# Design review: a minibinder for an archaeal 5-formyltetrahydrofolate cyclo-ligase

A tyrosine on one of the target's helices marked this site, with a phenylalanine one turn along and a lysine-rich edge beyond. The target was an archaeal 5-formyltetrahydrofolate cyclo-ligase, possibly a single domain of it, and the binder was an 88-residue minibinder. All structures and binding effects here were computed rather than measured, and may be mistaken.

Target sequence: MDIKDYERKVLEMCRDFKTIFIYISKDDEVETRNIIKYLMFSGKRVVVPLSNIEKNEIELSEIGEFELLQKGAYGIDEPKKRIAVTKEDIEIFFVPGRMFDEKGNRKGRGKGYFDRFLEKIKGKKRIVGLCYRHQLMNKLETNEWDIPVDEIILAD

Starting binder: MIKKYEIEYKGNKIKYEVDIWYMPDHKALVLIVRKDNGESYFVIARAPKSFTDEEVEEIGEELAKASIGELEELKKKLKKRGVNVLIN

Structure prediction before any mutation:
Amino acid sequence: MDIKDYERKVLEMCRDFKTIFIYISKDDEVETRNIIKYLMFSGKRVVVPLSNIEKNEIELSEIGEFELLQKGAYGIDEPKKRIAVTKEDIEIFFVPGRMFDEKGNRKGRGKGYFDRFLEKIKGKKRIVGLCYRHQLMNKLETNEWDIPVDEIILAD
Amino acid sequence: MIKKYEIEYKGNKIKYEVDIWYMPDHKALVLIVRKDNGESYFVIARAPKSFTDEEVEEIGEELAKASIGELEELKKKLKKRGVNVLIN
């Protein structure tokens, strides 16, 4: 019945934005499916990442309102219709991570797919990490190529 | 924006807080109600672009004052005006 506090914070943060990037949560990532549902219902354009395994990169796709209405939030694994969207159209980016620190450093799953994706927008666009408390470390050792987030929202 | 309301029920005053945000570019609103009797709910409403900001704010006030039992009927009434409402 209730919206969770972190979900409310994301909605409030997006109040004046029209086009929002957000990941579709998997495994131990902060849950995003309700956020996606709420953003789309309020009329915002929601853009999600799609993995391109052949090119080792992340591609962008907008989620269609019809698809959400047919399946609800529980059925959002991957959009069936691929609508091309550029990074320049997106006003704010919500990104996952396995670990974060308080300086915004993050570690993902492996080969730096998100770091390569974020490289071209760091310093130009607002990047927000969603994290559970157990994923927030005191200090992460990072490589030169790791792209930090600008801020973190704790989900618990 | 948090607004405070007070209603009378069976001789008792019930206070509640409403946290309401308007998204004028989308003619939409988000409303969260927390009552001191432990009840809570939230609502997202989205009106056609033809609505004025004042009309959307009137819808928000209607939703904020509605009891939980009245919300489903209000949702149906608003739907006839093209306003889509999500109640959670």
């Amino acid at each position: 019945m209730d919206i969770k506090d972190y979900e409310r914070k994301v909605l409030e943060m997006c109040r004046d934005f029209k086009t929002i990037f957000i990941y579709i949560s998997k495994d131990d990532e902060v849950e995003t499916r309700n956020i996606i549902k709420y953003l789309m219902f309020s009329g915002k354009r929601v853009v999600v990442p799609l993995s391109n395994i052949e090119k080792n990169e992340i591609e962008l796709s907008e989620i269609g309102e019809f698809e959400l209405l047919q399946k609800g939030a529980y059925g959002i694994d991957e959009p069936k219709k691929r609508i091309a969207v550029t990074k320049e159209d997106i006003e704010i980016f919500f990104v996952p991570g396995r670990m974060f620190d308080e300086k915004g450093n993050r570690k993902g799953r492996g080969k730096g797919y998100f770091d390569r994706f974020l490289e071209k927008i760091k310093g130009k666009k607002r990047i927000v990490g969603l994290c559970y408390r157990h994923q927030l470390m005191n200090k992460l050792e990072t490589n030169e190529w790791d792209i930090p987030v600008d801020e973190i929202i704790l989900a618990d | 924006m948090i607004k405070k309301y007070e209603i009378e029920y069976k001789g008792n005053k019930i206070k509640y807080e409403v946290d309401i945000w308007y998204m004028p570019d989308h003619k939409a609103l988000v409303l969260i109600v927390r009552k001191d009797n432990g009840e809570s709910y939230f609502v997202i409403a989205r009106a056609p672009k033809s609505f004025t900001d004042e009309e959307v704010e009137e819808i928000g006030e209607e939703l904020a004052k509605a009891s939980i039992g009245e919300l489903e009927e209000l949702k149906k009434k608003l739907k006839k005006r093209g306003v889509n409402v999500l109640i959670n």

The binder laid its sheet across the site. Its F42, I44, L86 and N88 surrounded that tyrosine, target Y38, while its D25 and H26 reached from a loop to target K18. Each design was compared with the working design, meaning the best so far. All swaps were in the binder.

## L74V

Binder L74, in the second helix, had no lasting contact with the target. With valine there, the design was predicted to bind worse, and no reliable pose emerged. The contacts did not explain this, though a shorter, β-branched residue may have weakened the helix.

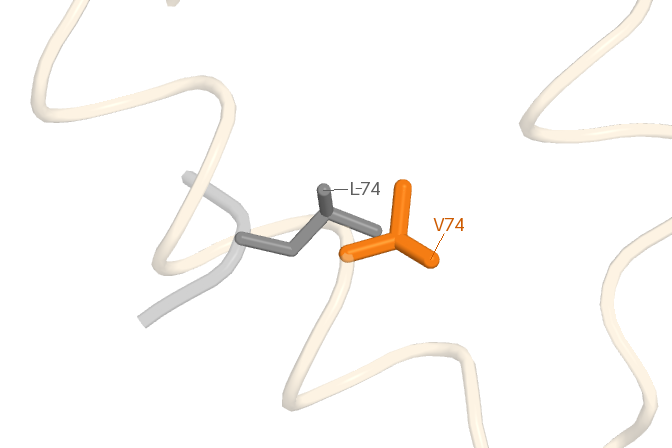
L74V with no target residue near enough to draw; close-ups show the old side chain in gray, the new in orange and target residues in blue. Only one of the repeated predictions is pictured each time, with dashes for its possible hydrogen bonds; the text counts only contacts that most of the models share.

## A28K

Binder A28, on the third strand, rested against target S42. The lysine design was inferior by the score and could not be placed with confidence. A long, charged side chain probably lacked room where a methyl group had fitted.

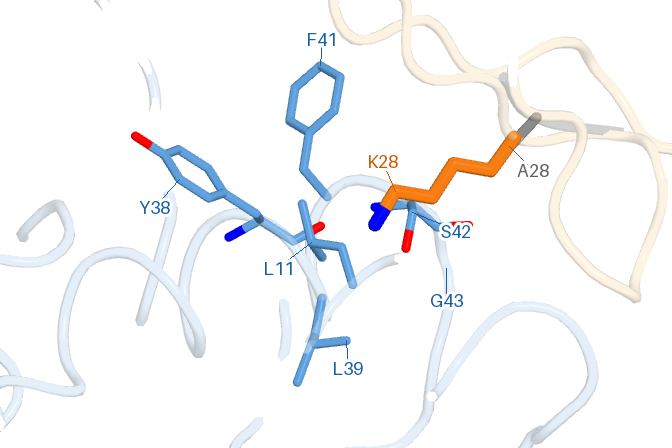
A28K overlaid on the earlier pose, with target Y38, F41, S42 and G43.

## F42Y

On the fourth strand, binder F42 lay against target I3 and Y38. Adding a hydroxyl made predicted binding worse and left the pose uncertain. That polar group may have been costly to bury in a hydrophobic contact.

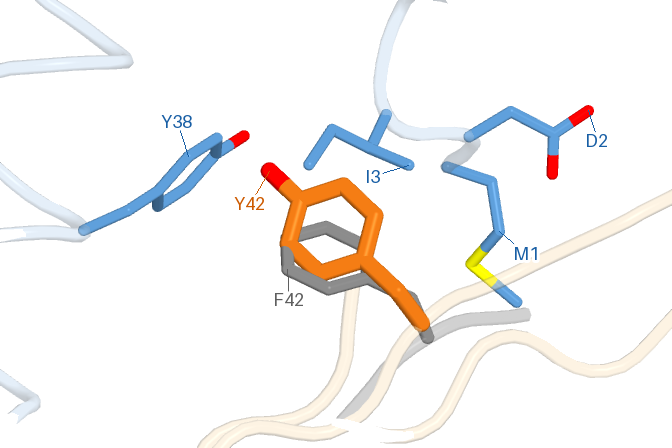
F42Y overlaid on the earlier pose, with target M1, D2, I3 and Y38.

## F42M

Methionine next replaced the same phenylalanine between target I3 and Y38. This design was inferior by the score, again without a dependable pose. Together, the two swaps suggested a need for a flat, wholly nonpolar ring, which neither replacement supplied.

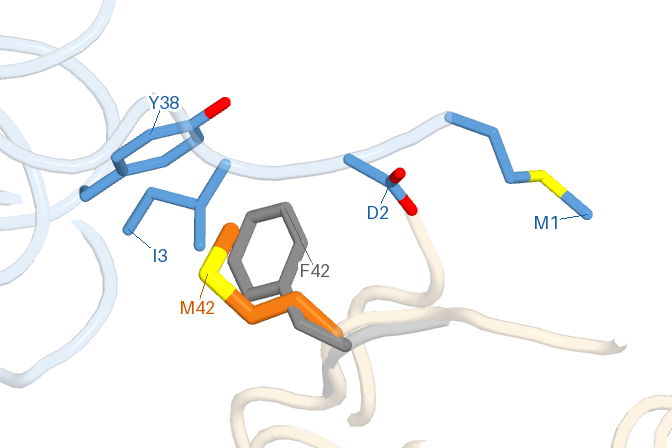
F42M overlaid on the earlier pose, with target M1, D2, I3 and Y38.

## M23W

Binder M23, on the second strand, touched target R15, S42 and K44. Tryptophan left predicted binding about level, and the swap was not kept. The indole retained all three contacts and reached target L11, so extra bulk apparently fitted here but earned little.

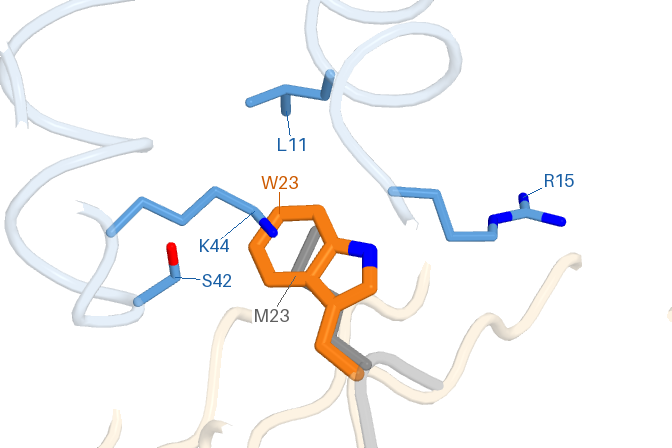
M23W with target L11, R15, S42 and K44.

## D25Y

In the binder's loop, D25 lay against target K18. The tyrosine design was predicted to bind far better and became the working design. Y25 also leaned on K18, while binder H26 lost its contact with that lysine. An aromatic face may have covered the lysine's hydrocarbon stem better than aspartate, which had formed no salt bridge despite its opposite charge.

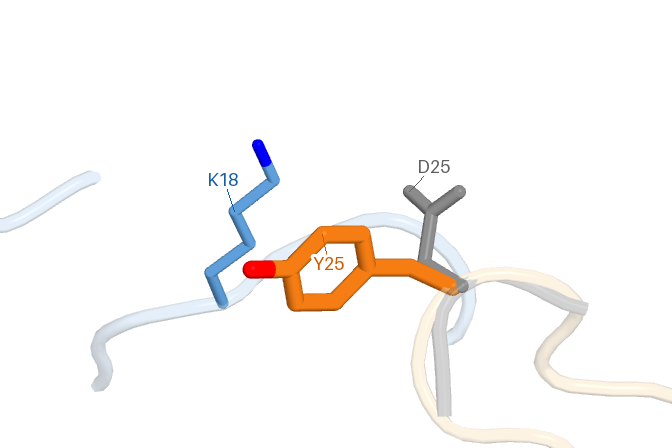
D25Y with target K18.

## I44F

Binder I44, on the fourth strand, sat against target Y38 and F41. Phenylalanine proved far inferior by the score, with no trustworthy pose. A third ring probably crowded a space that suited a compact aliphatic side chain.

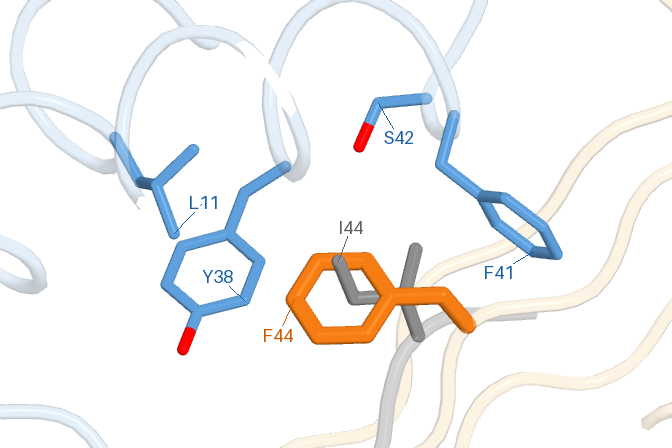
I44F with target L11, Y38, F41 and S42.

## L86I

From the fifth strand, binder L86 met target K37, Y38 and F41. Its isomer was predicted to bind far worse, and the placement became uncertain. Since size and hydrophobicity hardly changed, the position of the branch was the likely cause.

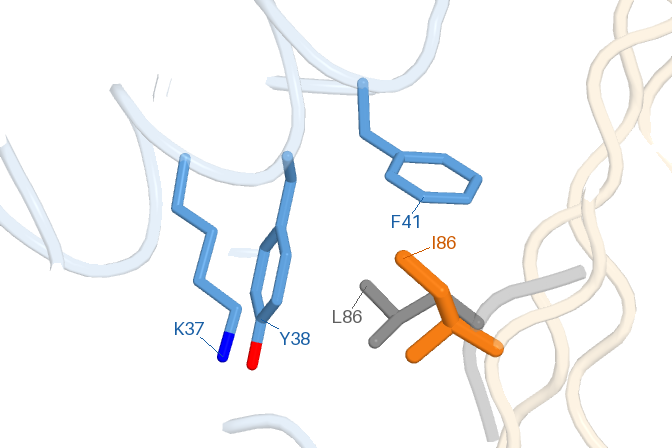
L86I overlaid on the earlier pose, with target K37, Y38 and F41.

## V30F and R81K

Neither binder V30, on the third strand, nor R81, in the second helix, touched the target consistently. The double swap was superior by the score, and both changes were carried forward. F30 reached target L11 and S42, while K81 stayed clear. Binder H26 regained target K18, and binder M23 lost target S42 and K44. The new ring may have filled a gap, but the swaps were never separated, so neither could take the credit.

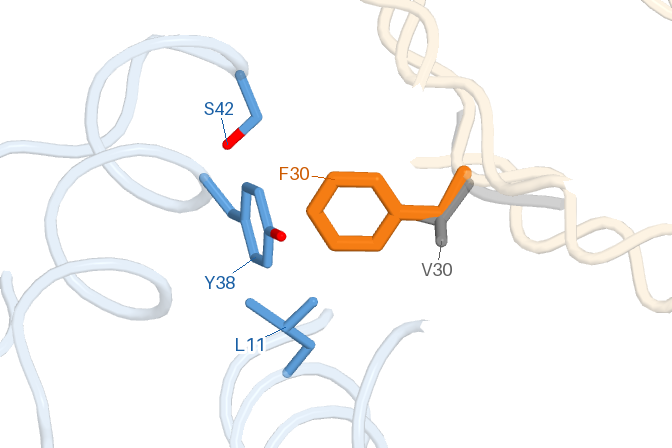
V30F with target L11, Y38 and S42.

## R46K

Binder R46, on the fourth strand, lay along target S42 and G43, where the target's helix ended. Predicted binding was far worse with lysine, and no convincing pose was found. Positive charge alone seemed insufficient; arginine's broad, flat guanidinium group may have fitted the helix end better.

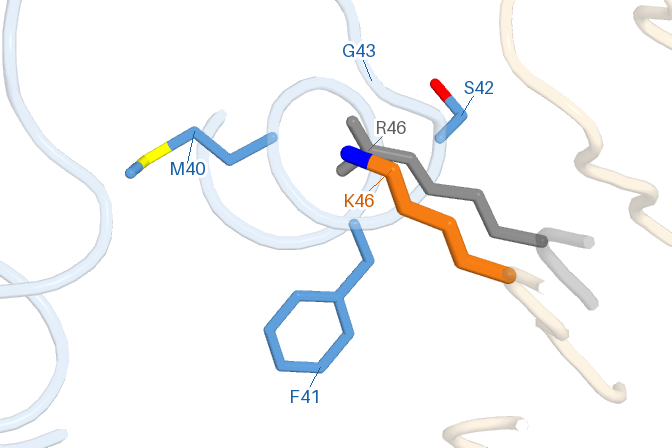
R46K with target M40, F41, S42 and G43.

## H26W and A28L

Binder H26 touched target K18, G43 and K44, and binder A28 touched target S42. Enlarging both gave a design far inferior by the score, with its pose unresolved. Crowding at position 28 would agree with A28K, although the tryptophan could equally have been responsible.

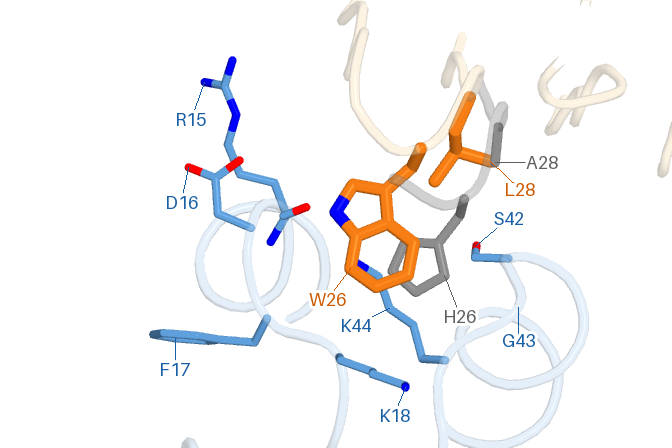
H26W and A28L with target R15, K18, S42, G43 and K44.

## Y25D

This swap returned binder Y25, resting on target K18, to the original aspartate. The design was predicted to bind far worse and had no reliable placement. The reversal supported the inference that the ring mattered more than an opposite charge.

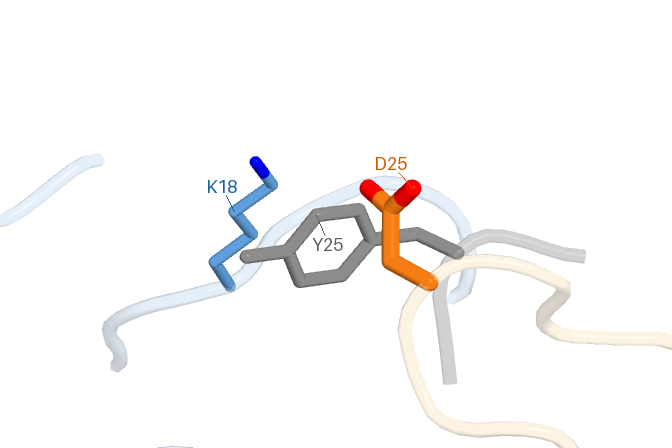
Y25D with target K18.

## M23S

By this stage, binder M23 touched only target R15. Serine was superior by the score and entered the working design. S23 stayed against R15 and hydrogen-bonded to both its backbone and target K44. Elsewhere, binder D19 gained a salt bridge with target R8, and binder H26 a hydrogen bond to the backbone of target G43. Binder I44 lost target S42, and binder N84 lost target F41. As tryptophan had made little difference here, the likely benefit was a small hydroxyl pairing with the polar groups nearby.

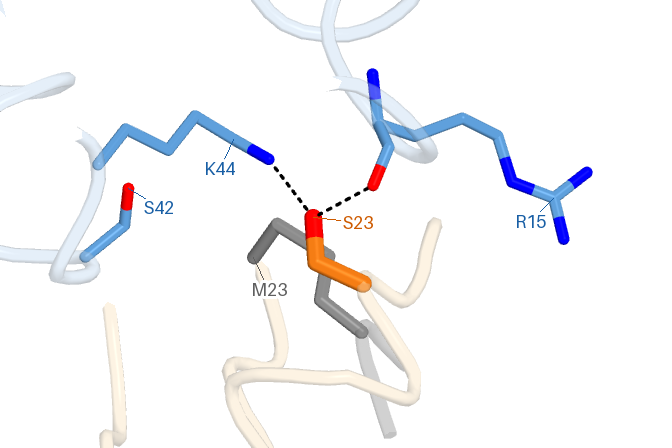
M23S with target R15, S42 and K44.

## Y25D alongside S23

Binder Y25, still against target K18, was again changed to aspartate, now with S23 present. By the score, the design was far inferior, and its pose could not be trusted. The serine's hydrogen bonds apparently could not make up for the missing ring.

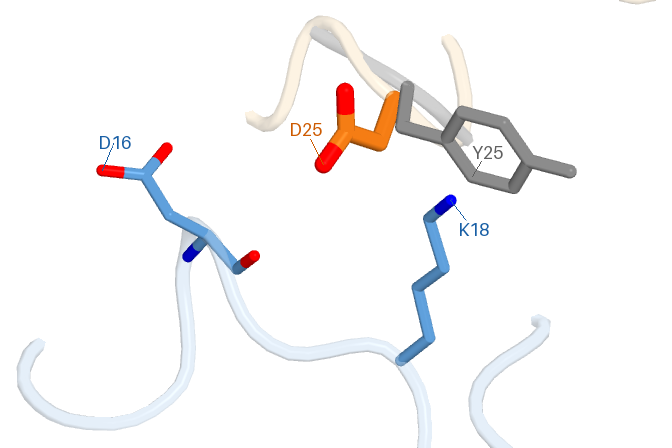
Y25D overlaid on the earlier pose, with target D16 and K18.

## H26D and R46S

Binder H26 touched target K18, G43 and K44 and hydrogen-bonded to the G43 backbone, while binder R46 covered target S42 and G43. The pair of swaps was predicted to bind far worse. D26 formed a salt bridge with target K44 but lost the other partners, and S46 only grazed target F41 and S42. Binder W21 lost target L11, binder S23 lost its bond to target K44, and binder R34 came near the like-charged target R8, although binder N84 regained target F41. The salt bridge seemingly did not repay these costs, which could not be assigned to either swap alone.

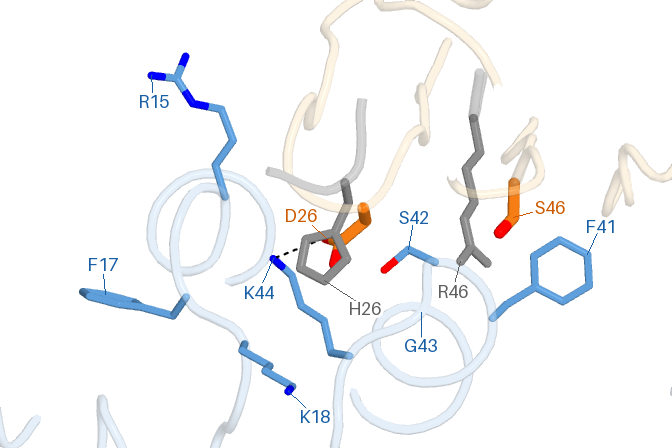
H26D and R46S with target K18, F41, S42, G43 and K44.

## K4E and V18I

Binder K4 and V18, on the first and second strands, had no persistent target contacts. Predicted binding was essentially unchanged, and the working design stood. Neither new residue engaged the target, which probably explained the indifference.

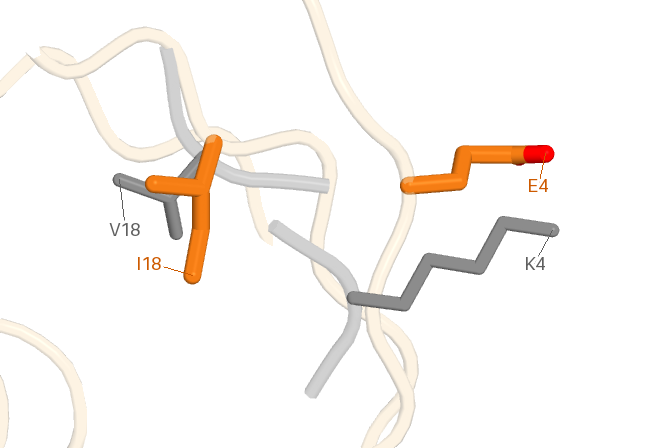
K4E and V18I, with no target residue near enough to draw.

## I44T and R46Q

Binder I44 met target Y38 and F41, and binder R46 met target S42 and G43. This combination was far inferior by the score and yielded no credible pose. Threonine put a hydroxyl into a hydrophobic contact and glutamine removed the guanidinium group; either or both could have done the damage.

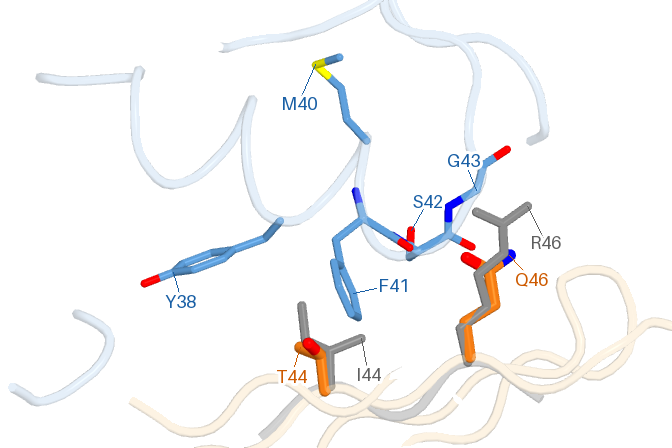
I44T and R46Q overlaid on the earlier pose, with target Y38, F41, S42 and G43.

## Y25N

Asparagine replaced binder Y25, whose ring lay on target K18. The result was predicted to bind far worse. N25 still touched K18 and added a hydrogen bond to the backbone of target D16. Since this neutral residue also fell short, aspartate's weakness was probably a lack of aromatic surface more than its charge.

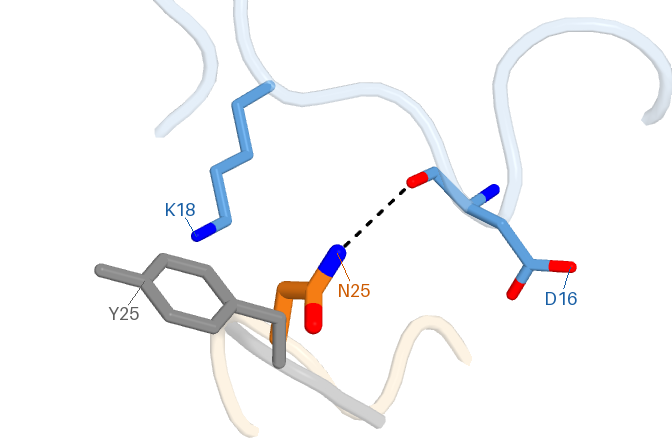
Y25N with target D16 and K18.

## The resulting design

The best design overall carried M23S, D25Y, V30F and R81K. It was predicted to bind far better than the start, with a confidently modelled interface.

Final binder: MIKKYEIEYKGNKIKYEVDIWYSPYHKALFLIVRKDNGESYFVIARAPKSFTDEEVEEIGEELAKASIGELEELKKKLKKKGVNVLIN

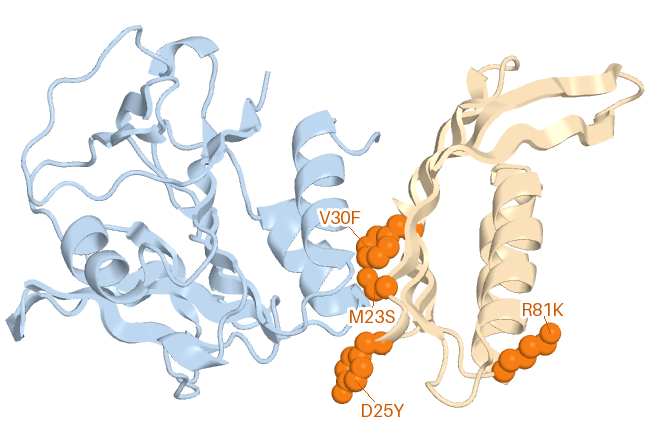
The final complex, with the target in pale blue, the binder in pale orange and side chains changed from the start as orange spheres.

## What this target wants

The predictions favored precisely shaped hydrophobic residues over target I3, L11, Y38 and F41: phenylalanine at binder position 42, isoleucine at 44 and leucine at 86. F30, introduced together with K81, added cover over target L11 and S42. Binder W21, I32 and N88 extended this surface, and binder D19 and R34 paired with target R8 and D2, though none of those five was varied.

At the lysine-rich edge, the predictions favored an aromatic ring at binder position 25 against target K18, and a small hydroxyl at 23 for target R15 and K44. They also favored keeping binder A28 small and R46 as arginine beside target S42 and G43. Binder H26 appeared worth retaining, though it was changed only in paired swaps.

They argued against short polar residues at binder position 25, bulk at 28, and trading packing for a lone salt bridge or hydrogen bond. Even conservative swaps at binder positions 42, 46 and 86 lowered predicted binding, as did L74V away from the interface.